A lone phenylalanine is the only aromatic residue in a largely helical site on the IDEAL domain protein from Jeotgalicoccus, where it lies among aliphatic, polar and charged side chains. The binder directed at this site is an antibody Fv. All structures here are predictions, and every effect on binding is inferred from their computed interface scores rather than measured.

Target sequence: MEKRTINILSQKRAFLDAINDLSSDMVLQDSIKAYYRELYNEKIETALIVKDKETFIKYTDLLNEL

Starting design: VH: EVQLQQSGAELVRPGALVKLSCKASGFDLGEDLMHWVKQRPEQGLEWIGRILAEFGFLIYDPKFQGKASITADTSSNTAYLQLSSLTSEDTAVYYCARDIVTPHGIALKYWGQGTSVTVSS VL: DIQMTQSPASLSVSVGETVTITCRASENINKRLAWYQQKQGKSPQLLVYAASSLADGVPSRFSGSGSGTQYSLKINSLQSEDFGNYYCQHTVVISPWTFGGGTKLEIK

Predicted structure:
């Protein structure tokens, strides 16, 4: 492969890698949001059990920021 | 024992306003959630909203925003549901209910007897 | 907003039969689900909470199951007092709560 042909193949590979990285990053961000949403719901439920107003407000605010 | 005593039946005209009450005993309303539920004839249960009075937290189902106003008076241990601009769609039985919150989950365990509201011309 | 799809809308069955009622949530509710029984002219009564935990005083012929978005209430060996309406409900604390459309259980 000539030097010019190698550069074209390298650019195509870098483009495909970037698309794969973006797709993987979007899946990871969705998983992280789902994890924190579940965690915050559990904290809110616990705060209701023990009547902890400060914890309830804290985690409802955090959940609304997701 | 937890008990929820609701106010009596209402017969009201379209466009009017009604305020229903739910007196709690056996628990402190201010520290617990109180819920309101609507049931039209031939239709199922519709959750209206809930109040956590000491926190000032109110959540409404979007369908009831502007229609319903939930308040509580902790000194009398009584929750209220106010319905405004009444139409025939508001003819229903209205329940108050208290949840239980456990490490295993939340549900509506204690229910009032219901208040019938009839909107008629 | 979380939608609850309950089926069937009605059942006509005989005493002694076994029935299953299903609910599907529009998103994962992680077992935050309750079941209620309502007899004609009465307030609803809690049967099951947390998808599978029986409320106090509920006969063991009732059982709840499910996870994620799919949930079921099973009634073994139906008794005459079991006829009435059944509702599922999600209990995700920070969301507006919604009930399933209901299931009318009638004697055949």
């Amino acid at each position: 492969m000539e030097k010019r042909t190698i550069n074209i193949l390298s650019q195509k590979r870098a483009f495909l890698d970037a698309i794969n990285d973006l797709s993987s990053d979007m899946v990871l961000q969705d998983s992280i949001k789902a994890y924190y949403r579940e965690l915050y719901n559990e904290k809110i439920e616990t705060a209701l059990i023990v009547k902890d107003k400060e914890t309830f407000i804290k985690y409802t605010d955090l959940l609304n920021e997701l | 024992e937890v008990q929820l005593q609701q106010s009596g039946a209402e017969l009201v005209r379209p466009g009017a306003l009604v305020k229903l009450s739910c007196k709690a005993s056996g628990f402190d309303l201010g520290e617990d959630l109180m819920h309101w539920v609507k049931q039209r004839p031939e239709q199922g249960l519709e959750w209206i909203g809930r109040i956590l009075a000491e926190f000032g937290f109110l959540i409404y189902d979007p369908k009831f925003q502007g229609k319903a106003s939930i308040t509580a008076d902790t000194s009398s241990n009584t929750a209220y549901l106010q319905l405004s601009s009444l139409t025939s769609e508001d003819t229903a039985v209205y329940y108050c209910a208290r949840d239980i919150v456990t490490p295993h989950g939340i549900a509506l365990k204690y229910w009032g007897q219901g208040t019938s509201v009839t909107v008629s011309s | 907003d979380i939608q609850m799809t309950q089926s069937p809308a009605s059942l006509s069955v005989s005493v002694g039969e076994t029935v299953t009622i299903t609910c599907r949530a529009s998103e994962n509710i992680n077992k935050r689900l309750a079941w209620y029984q309502q007899k004609q002219g009465k307030s609803p009564q809690l049967l099951v909470y947390a998808a599978s935990s029986l409320a106090d005083g509920v006969p063991s012929r009732f059982s709840g199951s499910g996870s994620g978005t799919q949930y079921s209430l099973k009634i073994n060996s139906l008794q005459s007092e079991d006829f009435g309406n059944y509702y599922c409900q999600h209990t995700v604390v920070i969301s507006p709560w919604t009930f399933g459309g209901g299931t009318k259980l009638e004697i055949k």

Numbering is sequential along each chain. Binder residues carry the prefix VH or VL, and residues without a prefix belong to the target.

In the starting design, which is the first running best, VH F55 and VH F57 lie against that phenylalanine, F56. VH L33, VH V101, VH P103 and VL V93 cover the aliphatic patch of I44, L48 and I49, while VL I94 reaches L63. Salt bridges join VH D32 to K51 and VL R32 to E38 and E45.

The change VL V92T, in CDR-L3, is predicted to bind worse than the starting design. Valine and threonine both only graze N41, but their neighbours shift: VL I94 gains contact with R37 and N41, VL S95 hydrogen-bonds to R37, and VL V93 leaves L48. The new contacts apparently fail to repay the lost hydrophobic one.

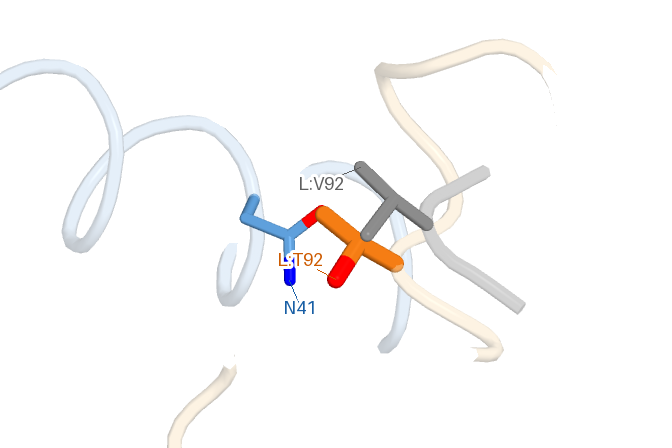
VL V92T is shown beside N41, with the old side chain in gray, the new one in orange and target residues in blue. Only one of the repeated predictions is pictured each time, with dashes for its possible hydrogen bonds; some don't hold up in repeat predictions, and the text doesn't count them.

Combining VH I106Y in CDR-H3 with VL R32Y in CDR-L1 gives a variant that is far inferior by the score. The isoleucine lightly touches E45 and L48, and the arginine pairs with E38 and E45; with tyrosines in their place, no reliable complex is predicted. Loss of the positive charge is a plausible cause, although added bulk in CDR-H3 may contribute.

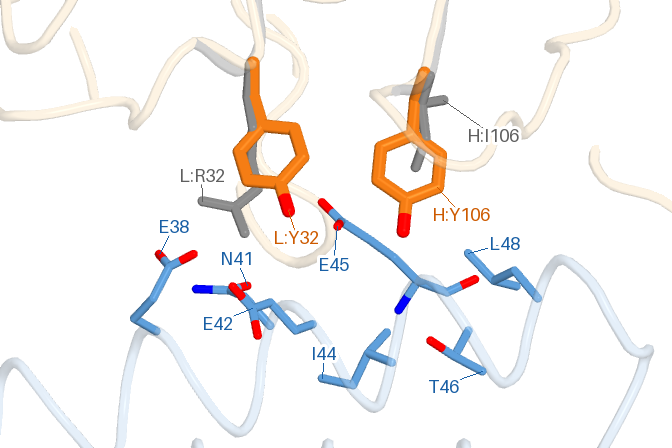
VL R32Y and VH I106Y are laid onto the earlier pose, near E38, E45 and L48.

VH P103S leaves the score essentially unchanged. Proline at this CDR-H3 position rests against I49, whereas the small, polar serine scarcely reaches it, which suggests that the contact contributes little.

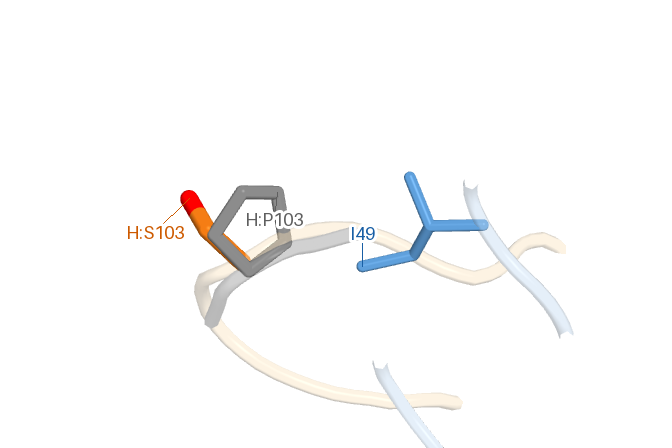
VH P103S is shown next to I49.

With VH P103Y, predicted binding is again about level with the running best. Tyrosine lies against I49 as proline does, and its larger ring brings no evident advantage. Proline is retained.

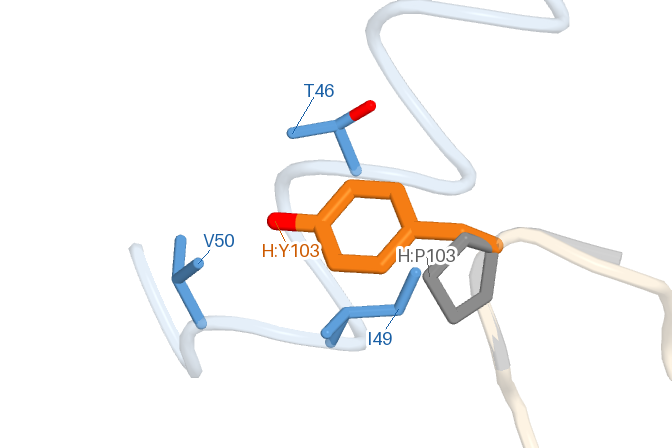
VH P103Y is shown with T46, I49 and V50.

The single change VL R32Q is predicted to bind much worse. Glutamine can donate hydrogen bonds, but it is shorter than arginine and neutral, so it cannot form the salt bridges to E38 and E45. The variant has no dependable binding pose, implying that this charge pairing helps to locate the Fv on the helix.

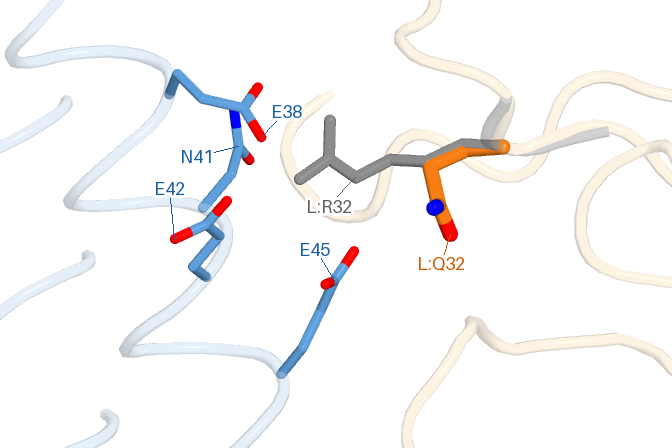
VL R32Q is laid onto the earlier pose, facing E38, N41, E42 and E45.

A variant carrying VH E54R in CDR-H2 and VL I94L in CDR-L3 is inferior by the score. Leucine extends the isoleucine's contact with L63 to I44 and T60. Arginine, however, loses the backbone hydrogen bond that the glutamate residue makes to K53, and only brushes K51 and K53. A positive charge beside these lysines may be unfavourable, but the two changes cannot be separated.

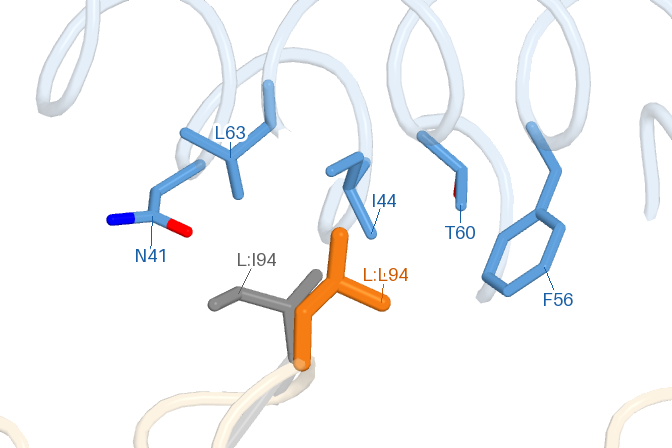
VL I94L is shown among I44, T60 and L63.

For VH L52V, in CDR-H2, the prediction is far worse binding. The leucine makes only marginal contact with L48 and F56, yet valine yields no trustworthy pose. Direct contacts do not explain so large an effect; leucine may instead support the shape of the loop.

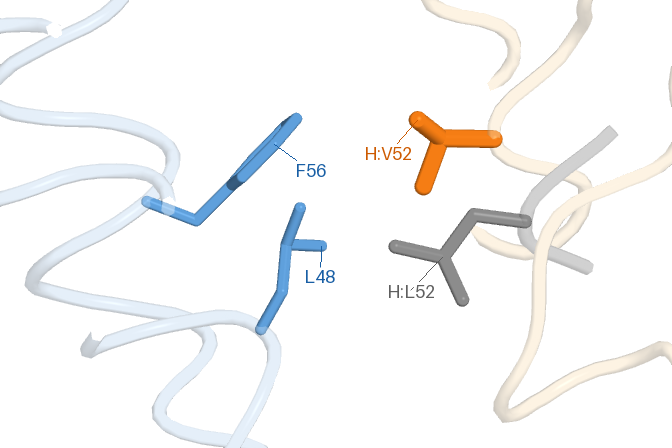
VH L52V is shown near L48 and F56.

VH F55E together with VL I94N proves greatly inferior by the score. Originally the phenylalanine lies across D52, K53 and F56 and the isoleucine meets L63, but the variant cannot be placed with confidence. Both changes put polar groups against hydrophobic surface, and the glutamate would also approach the like charge of D52, so either could be responsible.

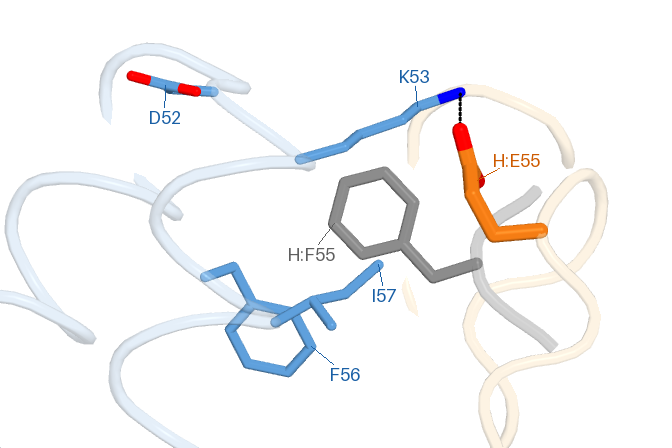
VH F55E is shown with D52, K53, F56 and I57.

Much worse binding is also predicted for VH L52R paired with VL R32I. The first change puts a charge where leucine skirts L48 and F56, and the second removes the charge facing E38 and E45. No convincing pose emerges, in keeping with the single changes already made at each position.

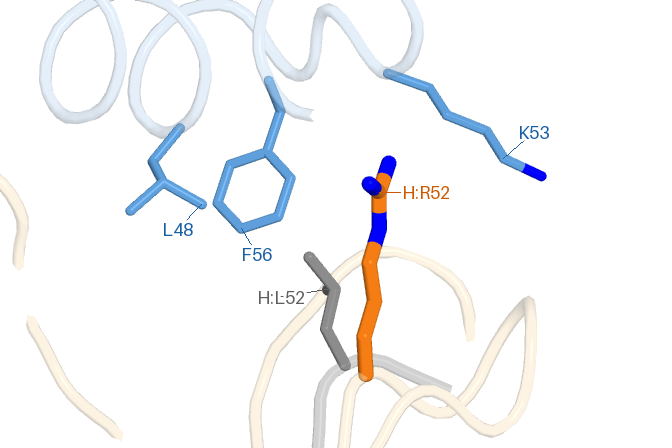
VH L52R is laid onto the earlier pose, near L48, K53 and F56.

The pairing of VH D32Y in CDR-H1 with VL I94F is superior by the score, and becomes the running best. Tyrosine gives up the aspartate's salt bridge and keeps only a faint contact with K51, so that bridge is evidently dispensable here. Phenylalanine spreads from L63 to T60 and N64, covering more of the target's C-terminal helix. This broader packing is a reasonable explanation, though neither change is tested alone.

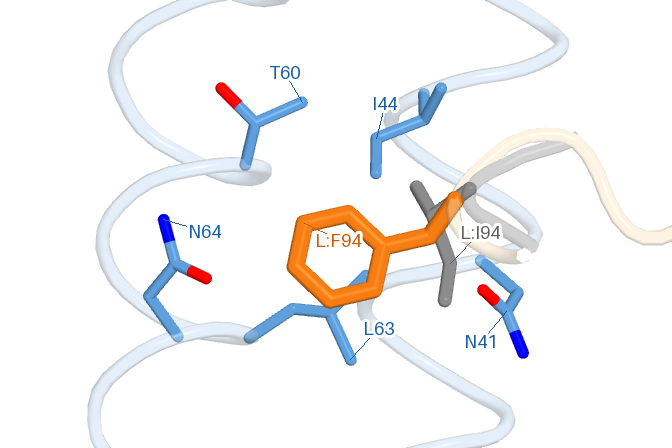
VL I94F is shown with T60, L63 and N64.

On this background, VH F55W is predicted to bind better and is carried forward. The phenylalanine by now contacts K51, D52, K53 and F56, and tryptophan keeps all of these while reaching L48. VL V93 also gains contact with F56, although VH E54 loses its backbone hydrogen bond to K53. The larger indole appears to fill the space between the target's loop and its flanking helices more completely.

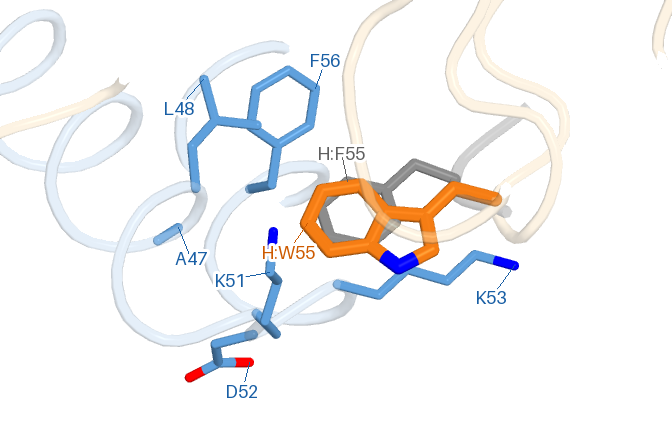
VH F55W is shown among L48, K51, D52, K53 and F56.

Introducing VH L52S and VL V92G makes the design far inferior by the score. Serine loses the leucine's slight contact with L48, while glycine, like valine, only grazes N41. Elsewhere VH V101 gains E45, but VL V93 withdraws from L48 and F56, and VL R32 no longer packs against E45. The two smaller residues may leave their loops less well supported.

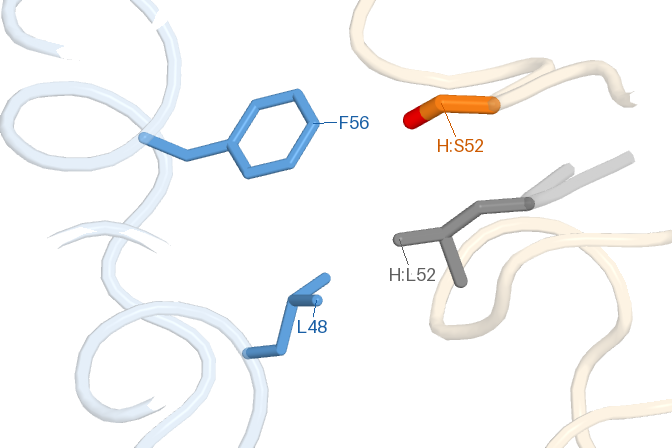
VH L52S is shown near L48 and F56.

VH L33M in CDR-H1 with VH F57L in CDR-H2 is predicted to bind better, and this variant takes over as the running best. Methionine touches L48 more lightly than leucine did, and the new leucine at VH 57 preserves the contact with F56. VL R32 stops packing against E45 but keeps its salt bridges. These contacts do not account for the gain, nor can it be assigned to either change.

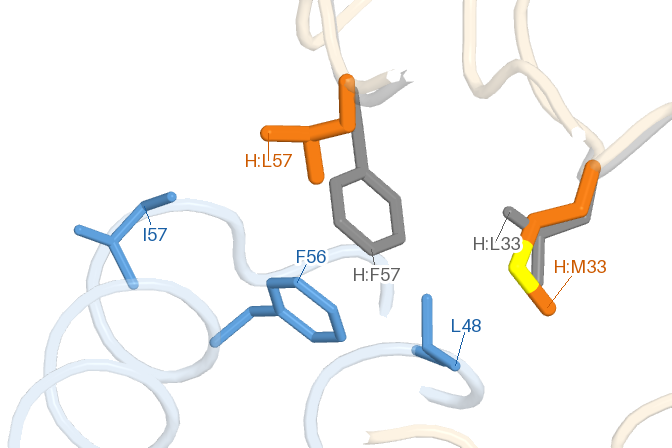
VH F57L and VH L33M are shown with L48, F56 and I57.

The variant with VL R32Q and VL F94I falls far below the running best by the score. It removes both the salt bridges to E38 and E45 and the ring lying on T60, L63 and N64, and its pose is uncertain. Since the same glutamine undid the starting complex by itself, the return to isoleucine need not be the cause.

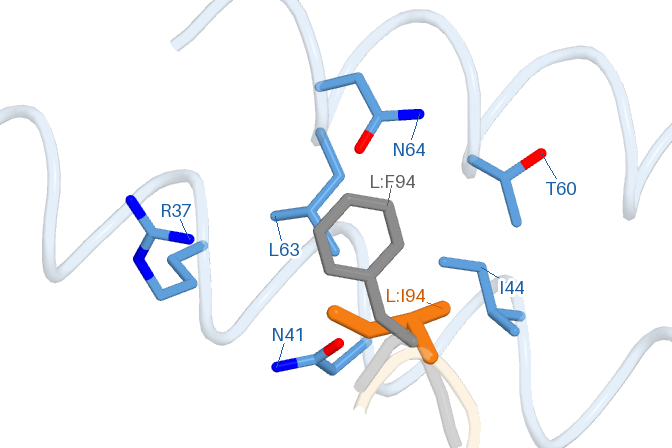
VL F94I is shown with T60, L63, N64 and nearby target residues.

VH W55R is predicted to bind far worse. The indole's broad contact from L48 to F56 gives way to a complex that cannot be modelled reliably. Although arginine could in principle pair with D52, it probably replaces the ring's nonpolar surface poorly, and it brings positive charge close to K51 and K53.

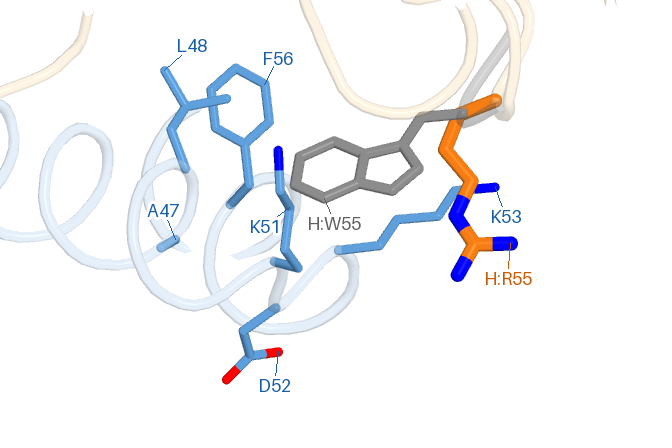
VH W55R is laid onto the earlier pose, among L48, K51, D52, K53 and F56.

VH W55D combined with VL R32H is likewise much inferior by the score, and has no credible pose. Aspartate is too small and polar to cover L48 and F56 as tryptophan does, and histidine, short and mostly neutral, is a poor substitute for arginine opposite E38 and E45. Either loss might suffice.

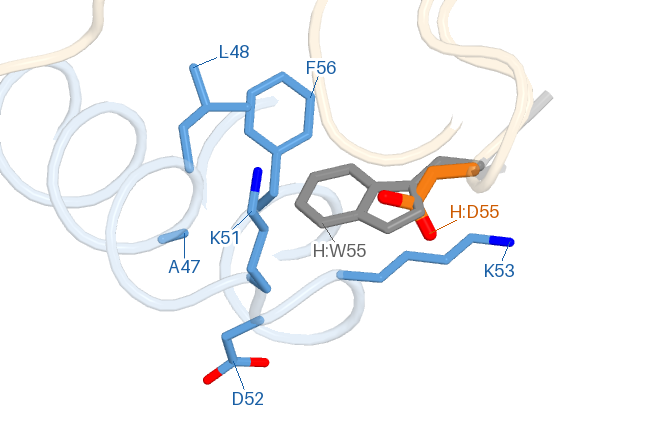
VH W55D is laid onto the earlier pose, beside L48, K51, D52, K53 and F56.

With VH P103L and VL V92S, far worse binding is predicted. Leucine trades the proline's packing on I49 for glancing contacts with E42, E45, T46 and I49, and serine still only skims N41. VL E27 and VL F94 now engage R37, and VL R32 meets N41, while VL V93 loses L48 and F56 and VL F94 loses T60. The drift resembles that of VL V92T, which points to the serine without proving it responsible.

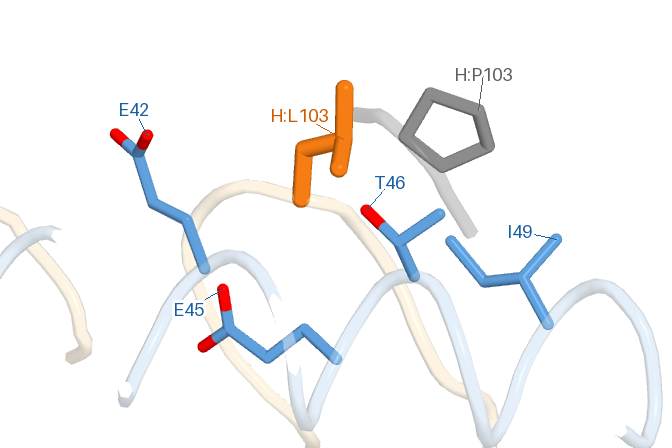
VH P103L is shown with E42, E45, T46 and I49.

The best design overall therefore carries VH D32Y, VH L33M, VH F55W, VH F57L and VL I94F. It is far superior to the starting design by the score, and its interface is predicted with confidence.

Final design: VH: EVQLQQSGAELVRPGALVKLSCKASGFDLGEYMMHWVKQRPEQGLEWIGRILAEWGLLIYDPKFQGKASITADTSSNTAYLQLSSLTSEDTAVYYCARDIVTPHGIALKYWGQGTSVTVSS VL: DIQMTQSPASLSVSVGETVTITCRASENINKRLAWYQQKQGKSPQLLVYAASSLADGVPSRFSGSGSGTQYSLKINSLQSEDFGNYYCQHTVVFSPWTFGGGTKLEIK

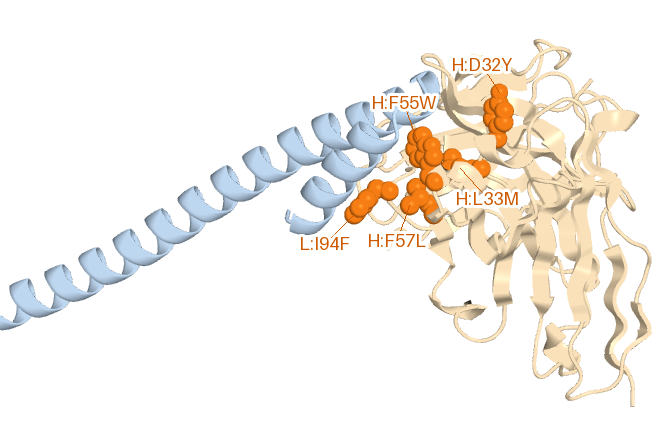
The whole final complex is shown with the target in pale blue, the binder in pale orange and the side chains that differ from the start as orange spheres.

For this target, the predictions favour broad hydrophobic coverage bordered by a positive charge. VL 32 should be arginine, facing E38 and E45, with VL N30 hydrogen-bonding to E38 alongside. VH 55 calls for a large aromatic residue, preferably tryptophan, spanning L48, the K51–D52 loop, K53 and F56. Phenylalanine at VL 94 appears to suit T60, L63 and N64, while the aliphatic VL V93, VH V101 and VH L57 cover I44, L48, I49 and F56. VH 103 tolerates serine or tyrosine, and a salt bridge to K51 is not required.

The predictions argue against removing the arginine at VL 32, placing either charge at VH 55, or replacing VH L52 or VL V92. The last two hardly touch the target, yet every variant altering them is predicted to bind worse, and each change at VL 92 is accompanied by the loss of the contact between VL V93 and L48.